# Reviewing a minibinder against MprA

The binder covered a surface of the Tautonia response regulator MprA formed by two helices and their neighboring loops, where exposed hydrophobic side chains lay among acidic and basic ones. All structures and binding effects here were computed, and none is an experimental finding.

Target sequence: MAPRLLIVEDDFTLSEVWRTVFSARGWEVSVASSVAEGLARLDPAPDYLILDLQLPDGAGEAVLRRVRDSGLKTRVAVTTGSDDASRLAALEPEALFRKPVDVVDVWRLGSLSEAG

Starting binder, 92 residues: MKYRELLLEIEETKEKFEDEDNEDVREIFELMIELVEHFDENGPDEEAYEFYRKEIHEYIYSMKKDSRDLDREVRRYIAKYIAALFLLYRDQ

Here is the predicted structure of the unmutated complex.
């Protein structure tokens, strides 16, 4: 069964790069460009979430909190422009990336399950 | 290798959008072409890939700061080629 990835990112160019790369690897990819849209796409639960904390309609942390409060097993990679890494680490994401974030950085989320 | 084929496609697409009055778009296409030309002539090179990837990435973030409507079709092609270059380089 293909992994399901939700990307919550309001920059169309960035999200299209990530969608294309993960789709080429056989993942099922969904894109949301806002907190509200991200929340709406948590059902069915994705296996992976790439989450921008800076979204046009609010703080992206709300999506991560919903994942945790709902008991979802989604593995979350967070992207942010903030330099406060200790505050963001308290949100317990599986990965944290400071902007600017490149396809090389987010690709590692998908390769963490490869046999070594 | 598909670098030559990718180069020709990127060049054709750049000509299609030559009327775009956006410096960042022009620079992104030029950087992609330079990288693919380098790979076509010399084979893949980590140092070159890292340099051009970072340069292209900075222009993508610059476009985000310009809130004017950039043609979504152009942005889709840019994303397609960035992804294609990453996949070709990584799969070597």
């Amino acid at each position: 069964m293909a992994p399901r990835l939700l990307i919550v990112e309001d920059d169309f160019t960035l999200s299209e790069v990530w969608r294309t790369v993960f789709s080429a690897r056989g993942w099922e990819v969904s894109v949301a460009s806002s907190v509200a849209e991200g929340l709406a796409r948590l059902d069915p639960a994705p296996d992976y979430l790439i989450l921008d904390l800076q979204l046009p309609d609010g703080a992206g942390e709300a999506v991560l909190r919903r994942v945790r409060d709902s008991g979802l097993k989604t593995r979350v990679a967070v992207t942010t422009g903030s330099d406060d890494a200790s505050r963001l680490a308290a949100l317990e994401p599986e990965a944290l990336f400071r902007k600017p974030v490149d396809v090389v950085d987010v690709w590692r989320l998908g390769s963490l399950s490869e046999a070594g | 290798m598909k670098y030559r084929e990718l180069l020709l496609e990127i060049e054709e697409t750049k000509e299609k959008f030559e009327d775009e009055d956006n410096e960042d778009v022009r620079e992104i296409f030029e950087l992609m072409i330079e990288l693919v030309e380098h790979f076509d002539e010399n084979g893949p090179d980590e140092e070159a890939y890292e340099f051009y990837r970072k340069e292209i990435h900075e222009y993508i973030y610059s476009m985000k700061k310009d809130s004017r409507d950039l043609d979504r079709e152009v942005r889709r092609y840019i994303a397609k080629y960035i992804a294609a270059l990453f996949l070709l380089y990584r799969d070597q």

Binder helix 3 initially ran from target D11, T13 and L14 to the stretch from P100 to V104. Binder helix 4 followed the target helix from F12 to R25 and also reached target W107. Each design was made from the current lead and compared with it, beginning with this starting binder.

## Helix 3 and the target surface from P100 to R108

The first mutation was Y to E at position 61, where tyrosine had rested against target L14 and P100 and hydrogen-bonded to the V101 backbone. The predicted outcome was a large loss. E61 held no steady contact and the binder adopted a different pose, probably because a carboxylate could not replace a ring on this nonpolar patch.

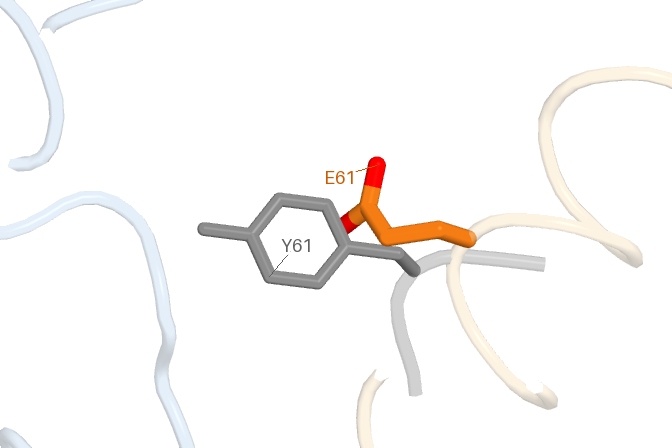
Y to E at position 61 is shown with the old binder laid onto the new pose, the old side chain gray and the new orange, and no target residue (blue elsewhere) near enough to draw. In every panel, a dashed line is a polar contact in that particular model; the text follows the consensus of the predictions, so the two can differ.

R to T at position 53 replaced an arginine that touched target V104 and formed a salt bridge with D102. For predicted binding, the mutation was beneficial, and this design became the current lead. T53 hydrogen-bonded to target D102 and binder Y49 reached target V104, although binder H57 lost its backbone hydrogen bond. The shorter side chain may have let its neighbors settle while keeping a polar contact.

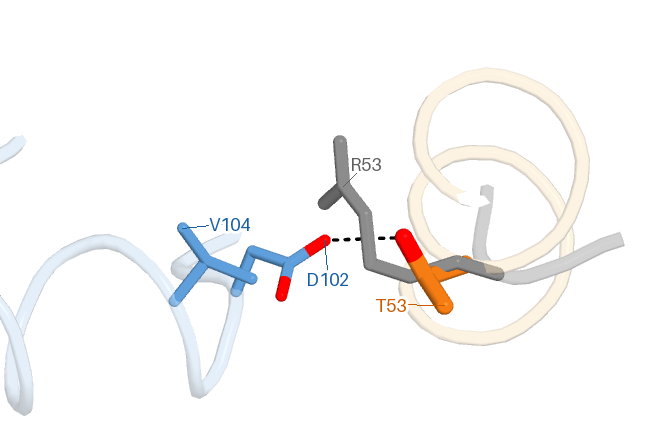
R to T at position 53 is shown with target D102 and V104.

Next came E to R at position 50 and R to L at position 90. E50 had lacked a steady partner, while R90 sat near the like charge of target R108. The modelled interaction gained strength, and both mutations were carried forward. R50 met target V104 and formed a salt bridge with D105, L90 lay against target W107, and binder E46 paired with target R108. Charge pairing and nonpolar packing could each have contributed.

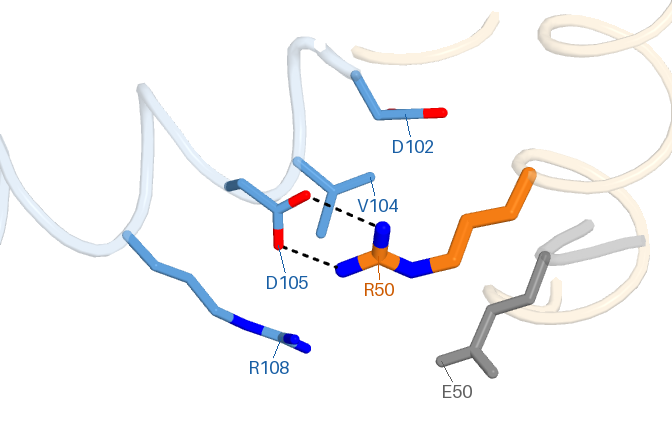
E to R at position 50 is shown with target D102, V104, D105 and R108.

One design combined R to M at position 50, H to F at 57, Y to F at 61 and I to F at 78. R50 had paired with target D105 and H57 had touched target L14 and P100; Y61 by then had no steady contact, and I78 only grazed target T13. The target was predicted to be engaged worse than by the current lead. M50, F57 and F61 all found packing partners, but the salt bridge at 50 was gone, one possible cause among several.

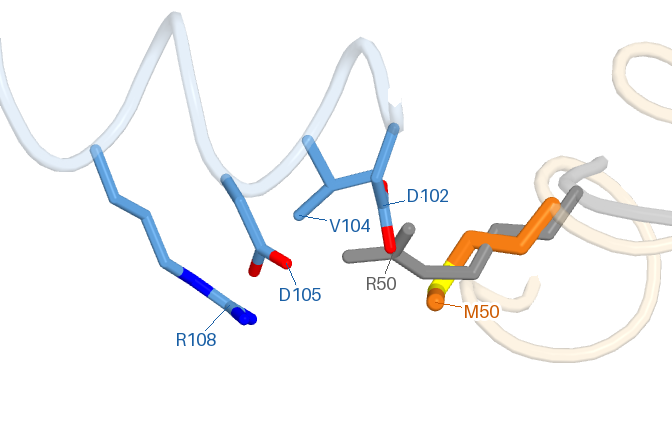
R to M at position 50 is shown with target D102, V104, D105 and R108.

## Helix 4 along the target helix from F12 to R25

Another design carried I to D at position 60, R to E at 75, A to K at 79 and L to F at 87. In that order, the old residues had brushed target T13 and rested on F12, on E16 and V17, and on V21, A24 and R25. Predicted affinity fell sharply. The binder could not be placed with confidence, so no contacts explain the result, though new charges beside nonpolar surface are a plausible cause.

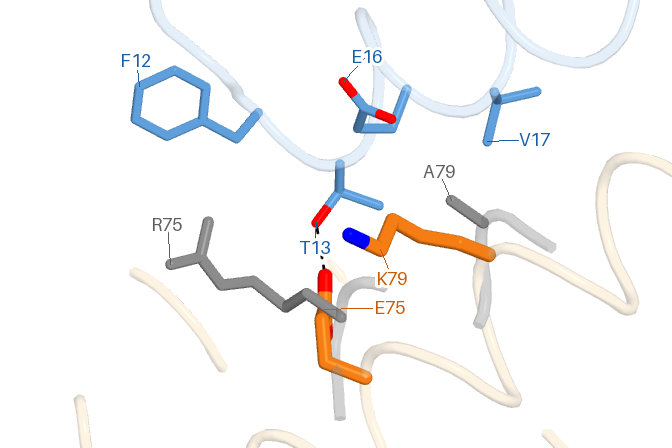
A to K at position 79 and R to E at 75 are shown with target F12, T13, E16 and V17.

A to E at position 79 changed only the alanine against target E16 and V17. The computed outcome was a loss. E79 added contact with target L14, but binder R72 and R76 came off target F12. A longer, acidic side chain probably fitted poorly beside target E16.

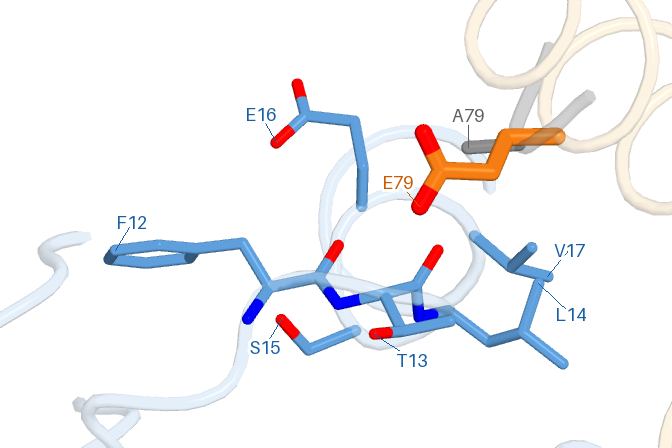
A to E at position 79 is shown with target F12 through V17.

## Helix 3 from target D10 to D105

K to H at position 64 replaced a lysine with no steady contact. For predicted binding it was neutral, and it was not kept. H64 likewise found no partner.

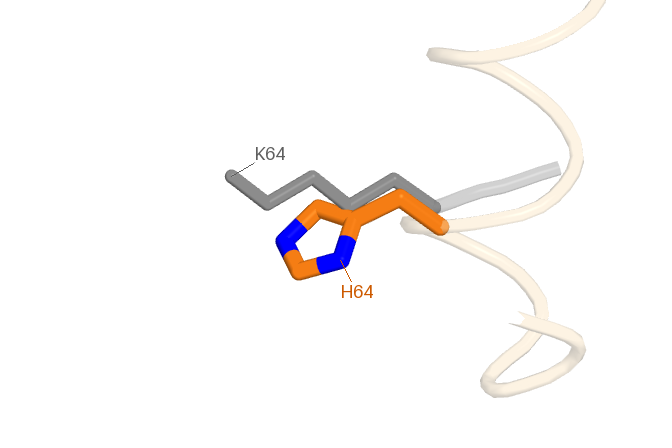
K to H at position 64 is shown with no target residue near enough to draw.

That mutation returned with E to K at position 15, R to E at 50 and L to E at 90. E15 and K64 had lacked steady contacts, while R50 met target V104 and D105 and L90 met target W107. The modelled interaction roughly kept the strength of the current lead, which stayed. Contacts at 50 and 90 largely vanished, but H64 now hydrogen-bonded to target D10 and binder H57 and I60 regained packing, perhaps in compensation.

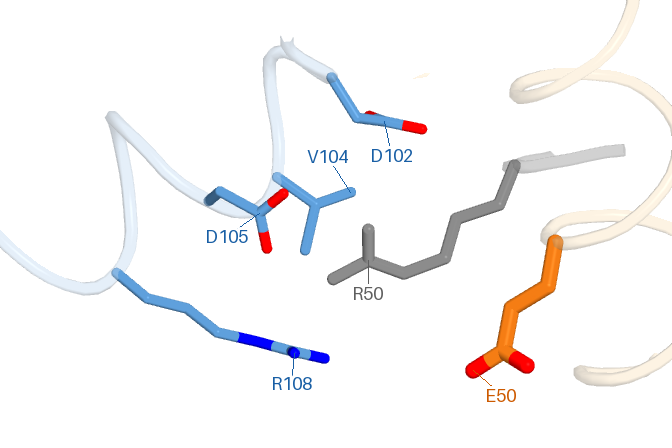
R to E at position 50 is shown with target D102, V104, D105 and R108.

The next design combined R to K at position 50, R to I at 75, I to M at 78 and L to R at 90. Their respective target contacts had included D105, F12, T13 (faintly) and W107. The target was predicted to be engaged far worse. K50 kept the salt bridge and I75 still met target F12, but M78 had no steady contact, R90 only skimmed target W107, and binder T53 lost its hydrogen bond. Arginine near target R25 and R108 may have been unfavorable, though its effect was not isolated.

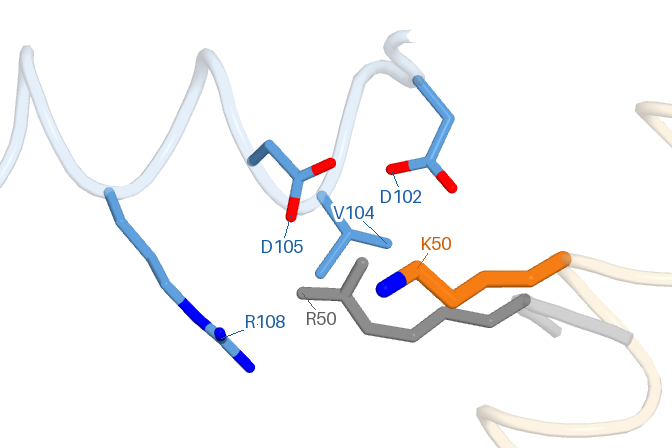
R to K at position 50 is shown with target D102, V104, D105 and R108.

H to Y at position 38, Y to F at 49, H to L at 57 and K to H at 64 came together. Y49 had touched target D102 through V104, H57 had touched target L14 and P100, and the others had no steady partner. Predicted affinity rose, making this the current lead. F49 lay on target V103 and V104, L57 on target L14, and H64 on target D10 and D11 with a hydrogen bond to D10; Y38 remained uninvolved. Since H64 alone had been neutral, the gain probably required other members of the set, perhaps the more hydrophobic F49 and L57.

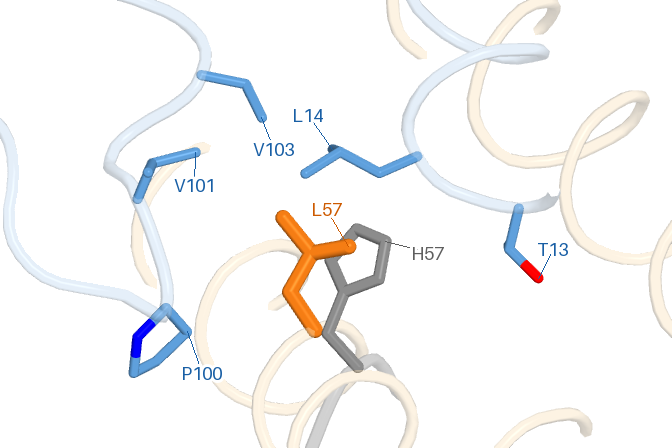
H to L at position 57 is shown with target T13, L14, P100, V101 and V103.

## Around target P100, T20 and W107

K to Y at position 54 replaced a lysine that grazed target P100 and V101. The predicted outcome was a wash, and the lysine stayed. Y54 leaned on target P100, but binder T53 and R76 lost packing, possibly cancelling any benefit.

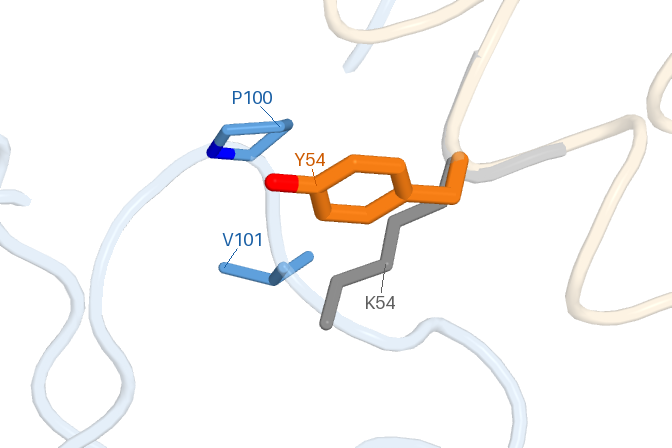
K to Y at position 54 is shown with target P100 and V101.

A to Y at position 83 and L to I at 90 altered the residues against target T20 and W107. For computed binding, the pair was detrimental. Y83 extended to target A24, but I90 scarcely reached target W107 and binder F86 lost target V103. Either bulk at 83 or the changed branching at 90 could have unsettled helix 4.

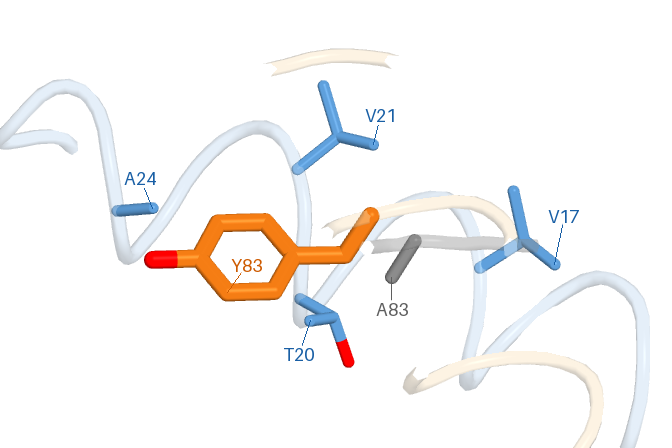
A to Y at position 83 is shown with target V17, T20, V21 and A24.

E to K at position 58 accompanied Y to W at 89. E58 had touched target P100, while Y89 touched target V104 and hydrogen-bonded to R108. The modelled interaction held about level, and neither mutation was kept. Both packing contacts survived, and W89 lay against target R108, perhaps making up for the hydrogen bond.

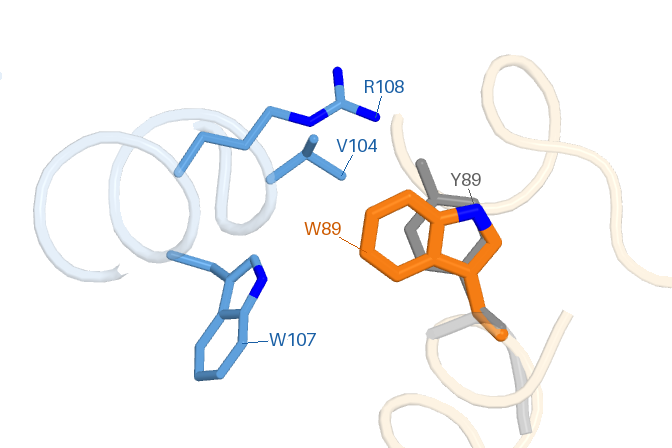
Y to W at position 89 is shown with target V104, W107 and R108.

K to P at position 54 again replaced the lysine beside target P100 and V101. With it in place, the target was predicted to be engaged worse. P54 only brushed target P100, and binder T53 and Y89 lost packing, although F86 gained some. Proline lacks a backbone hydrogen-bond donor and probably disturbed helix 3.

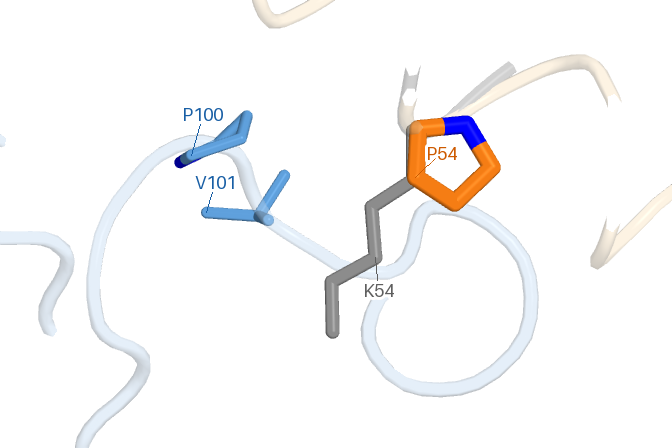
K to P at position 54 is shown with target P100 and V101.

## The edges at target F12, K99 and D102

D to G at position 19 changed a loop residue without steady contact, while R to K at 76 changed one resting on target F12. Predicted affinity was about even, leaving the current lead in place. K76 still met target F12, presumably because lysine offers a similar aliphatic stem.

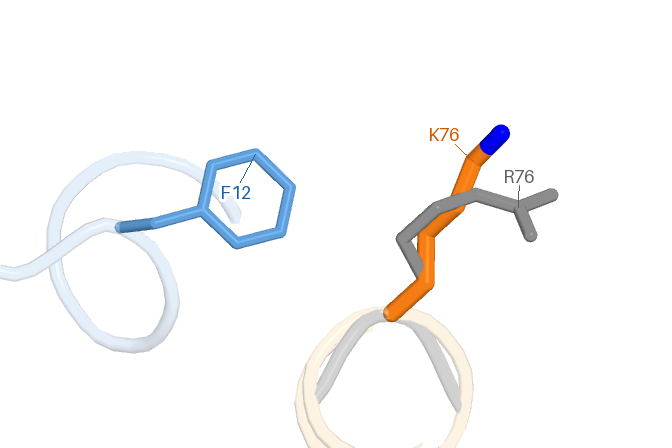
R to K at position 76 is shown with target F12.

Y to F at position 61 and R to Q at 76 replaced the residues on target K99 and F12. The computed outcome was a wash, and neither was retained. Both contacts persisted and F61 also reached target G81, suggesting that the hydroxyl and the charge were dispensable here.

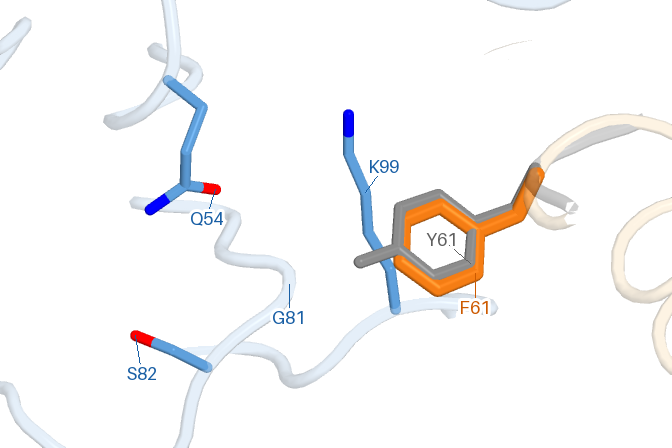
Y to F at position 61 is shown with target Q54, G81, S82 and K99.

Another design combined E to R at position 46, F to M at 49, R to T at 50 and A to S at 83. E46 had paired with target R108 and R50 with target D102 and D105; F49 had covered target V103 and V104, and A83 target T20. For predicted binding the set was neutral, and it was not adopted. R46 took over both acidic partners, T50 hydrogen-bonded to target D102, and M49 and S83 held target V104 and T20. The relocated arginine apparently served much the same role.

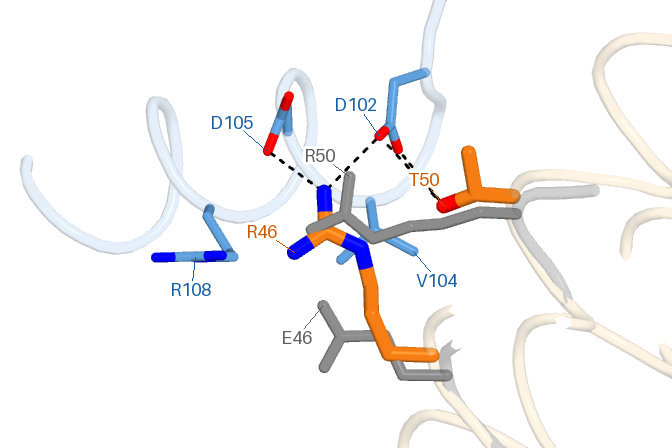
R to T at position 50 and E to R at 46 are shown with target D102, V104, D105 and R108.

K to R at position 54 exchanged the lysine skimming target P100 and V101 for another base. The modelled interaction roughly matched the current lead, which stayed. R54 hardly reached target P100, likely too little contact to matter.

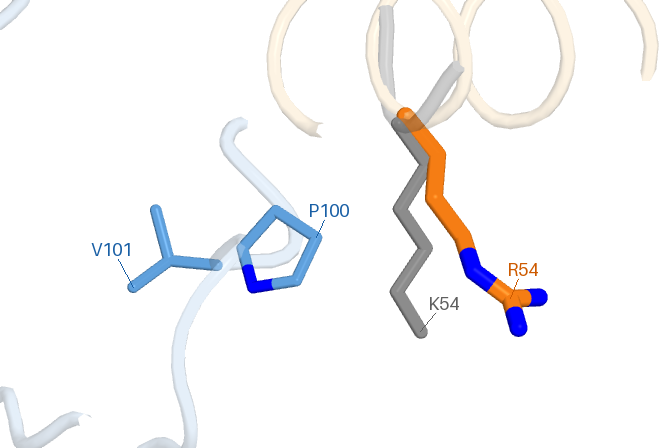
K to R at position 54 is shown with target P100 and V101.

## The whole interface

The best design carried Y38, F49, R50, T53, L57, H64 and L90. It was predicted to bind far better than the start, with a confidently modelled interface.

Final sequence: MKYRELLLEIEETKEKFEDEDNEDVREIFELMIELVEYFDENGPDEEAFRFYTKEILEYIYSMHKDSRDLDREVRRYIAKYIAALFLLYLDQ

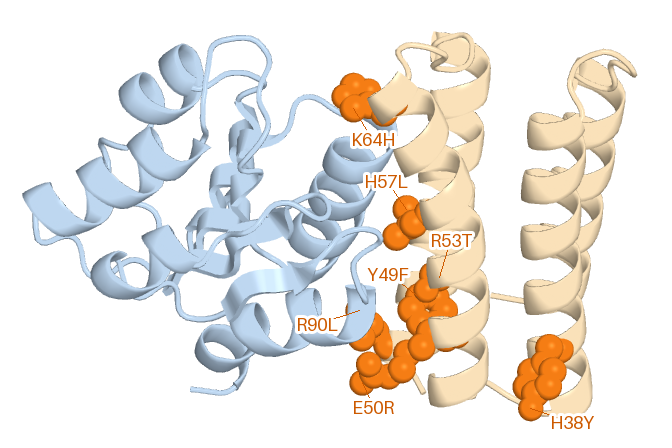
The final complex is shown with the target pale blue, the binder pale orange and side chains that differ from the start as orange spheres.

The predictions favored a hydrophobic center: binder F49 on target V103 and V104, L57 on target L14, and L90 on target W107, although each arrived alongside other mutations. Binder I82 on target V17 and F86 among target W18, V21, V103 and W107 belonged to that center but were never varied. Around it, the predictions favored threonine at 53, arginine at 50 or 46 facing target D102 and D105, histidine at 64 near target D10, an aromatic ring at 61, and long side chains against target F12.

They also favored small residues at binder positions 79 and 83. Glutamate at 61 or 79 and proline at 54 each weakened predicted binding alone, and are the clearest choices to avoid. Tyrosine at 83 and arginine at 90 were suspect only in combinations, while positions 58, 76 and 89 tolerated the substitutions tried.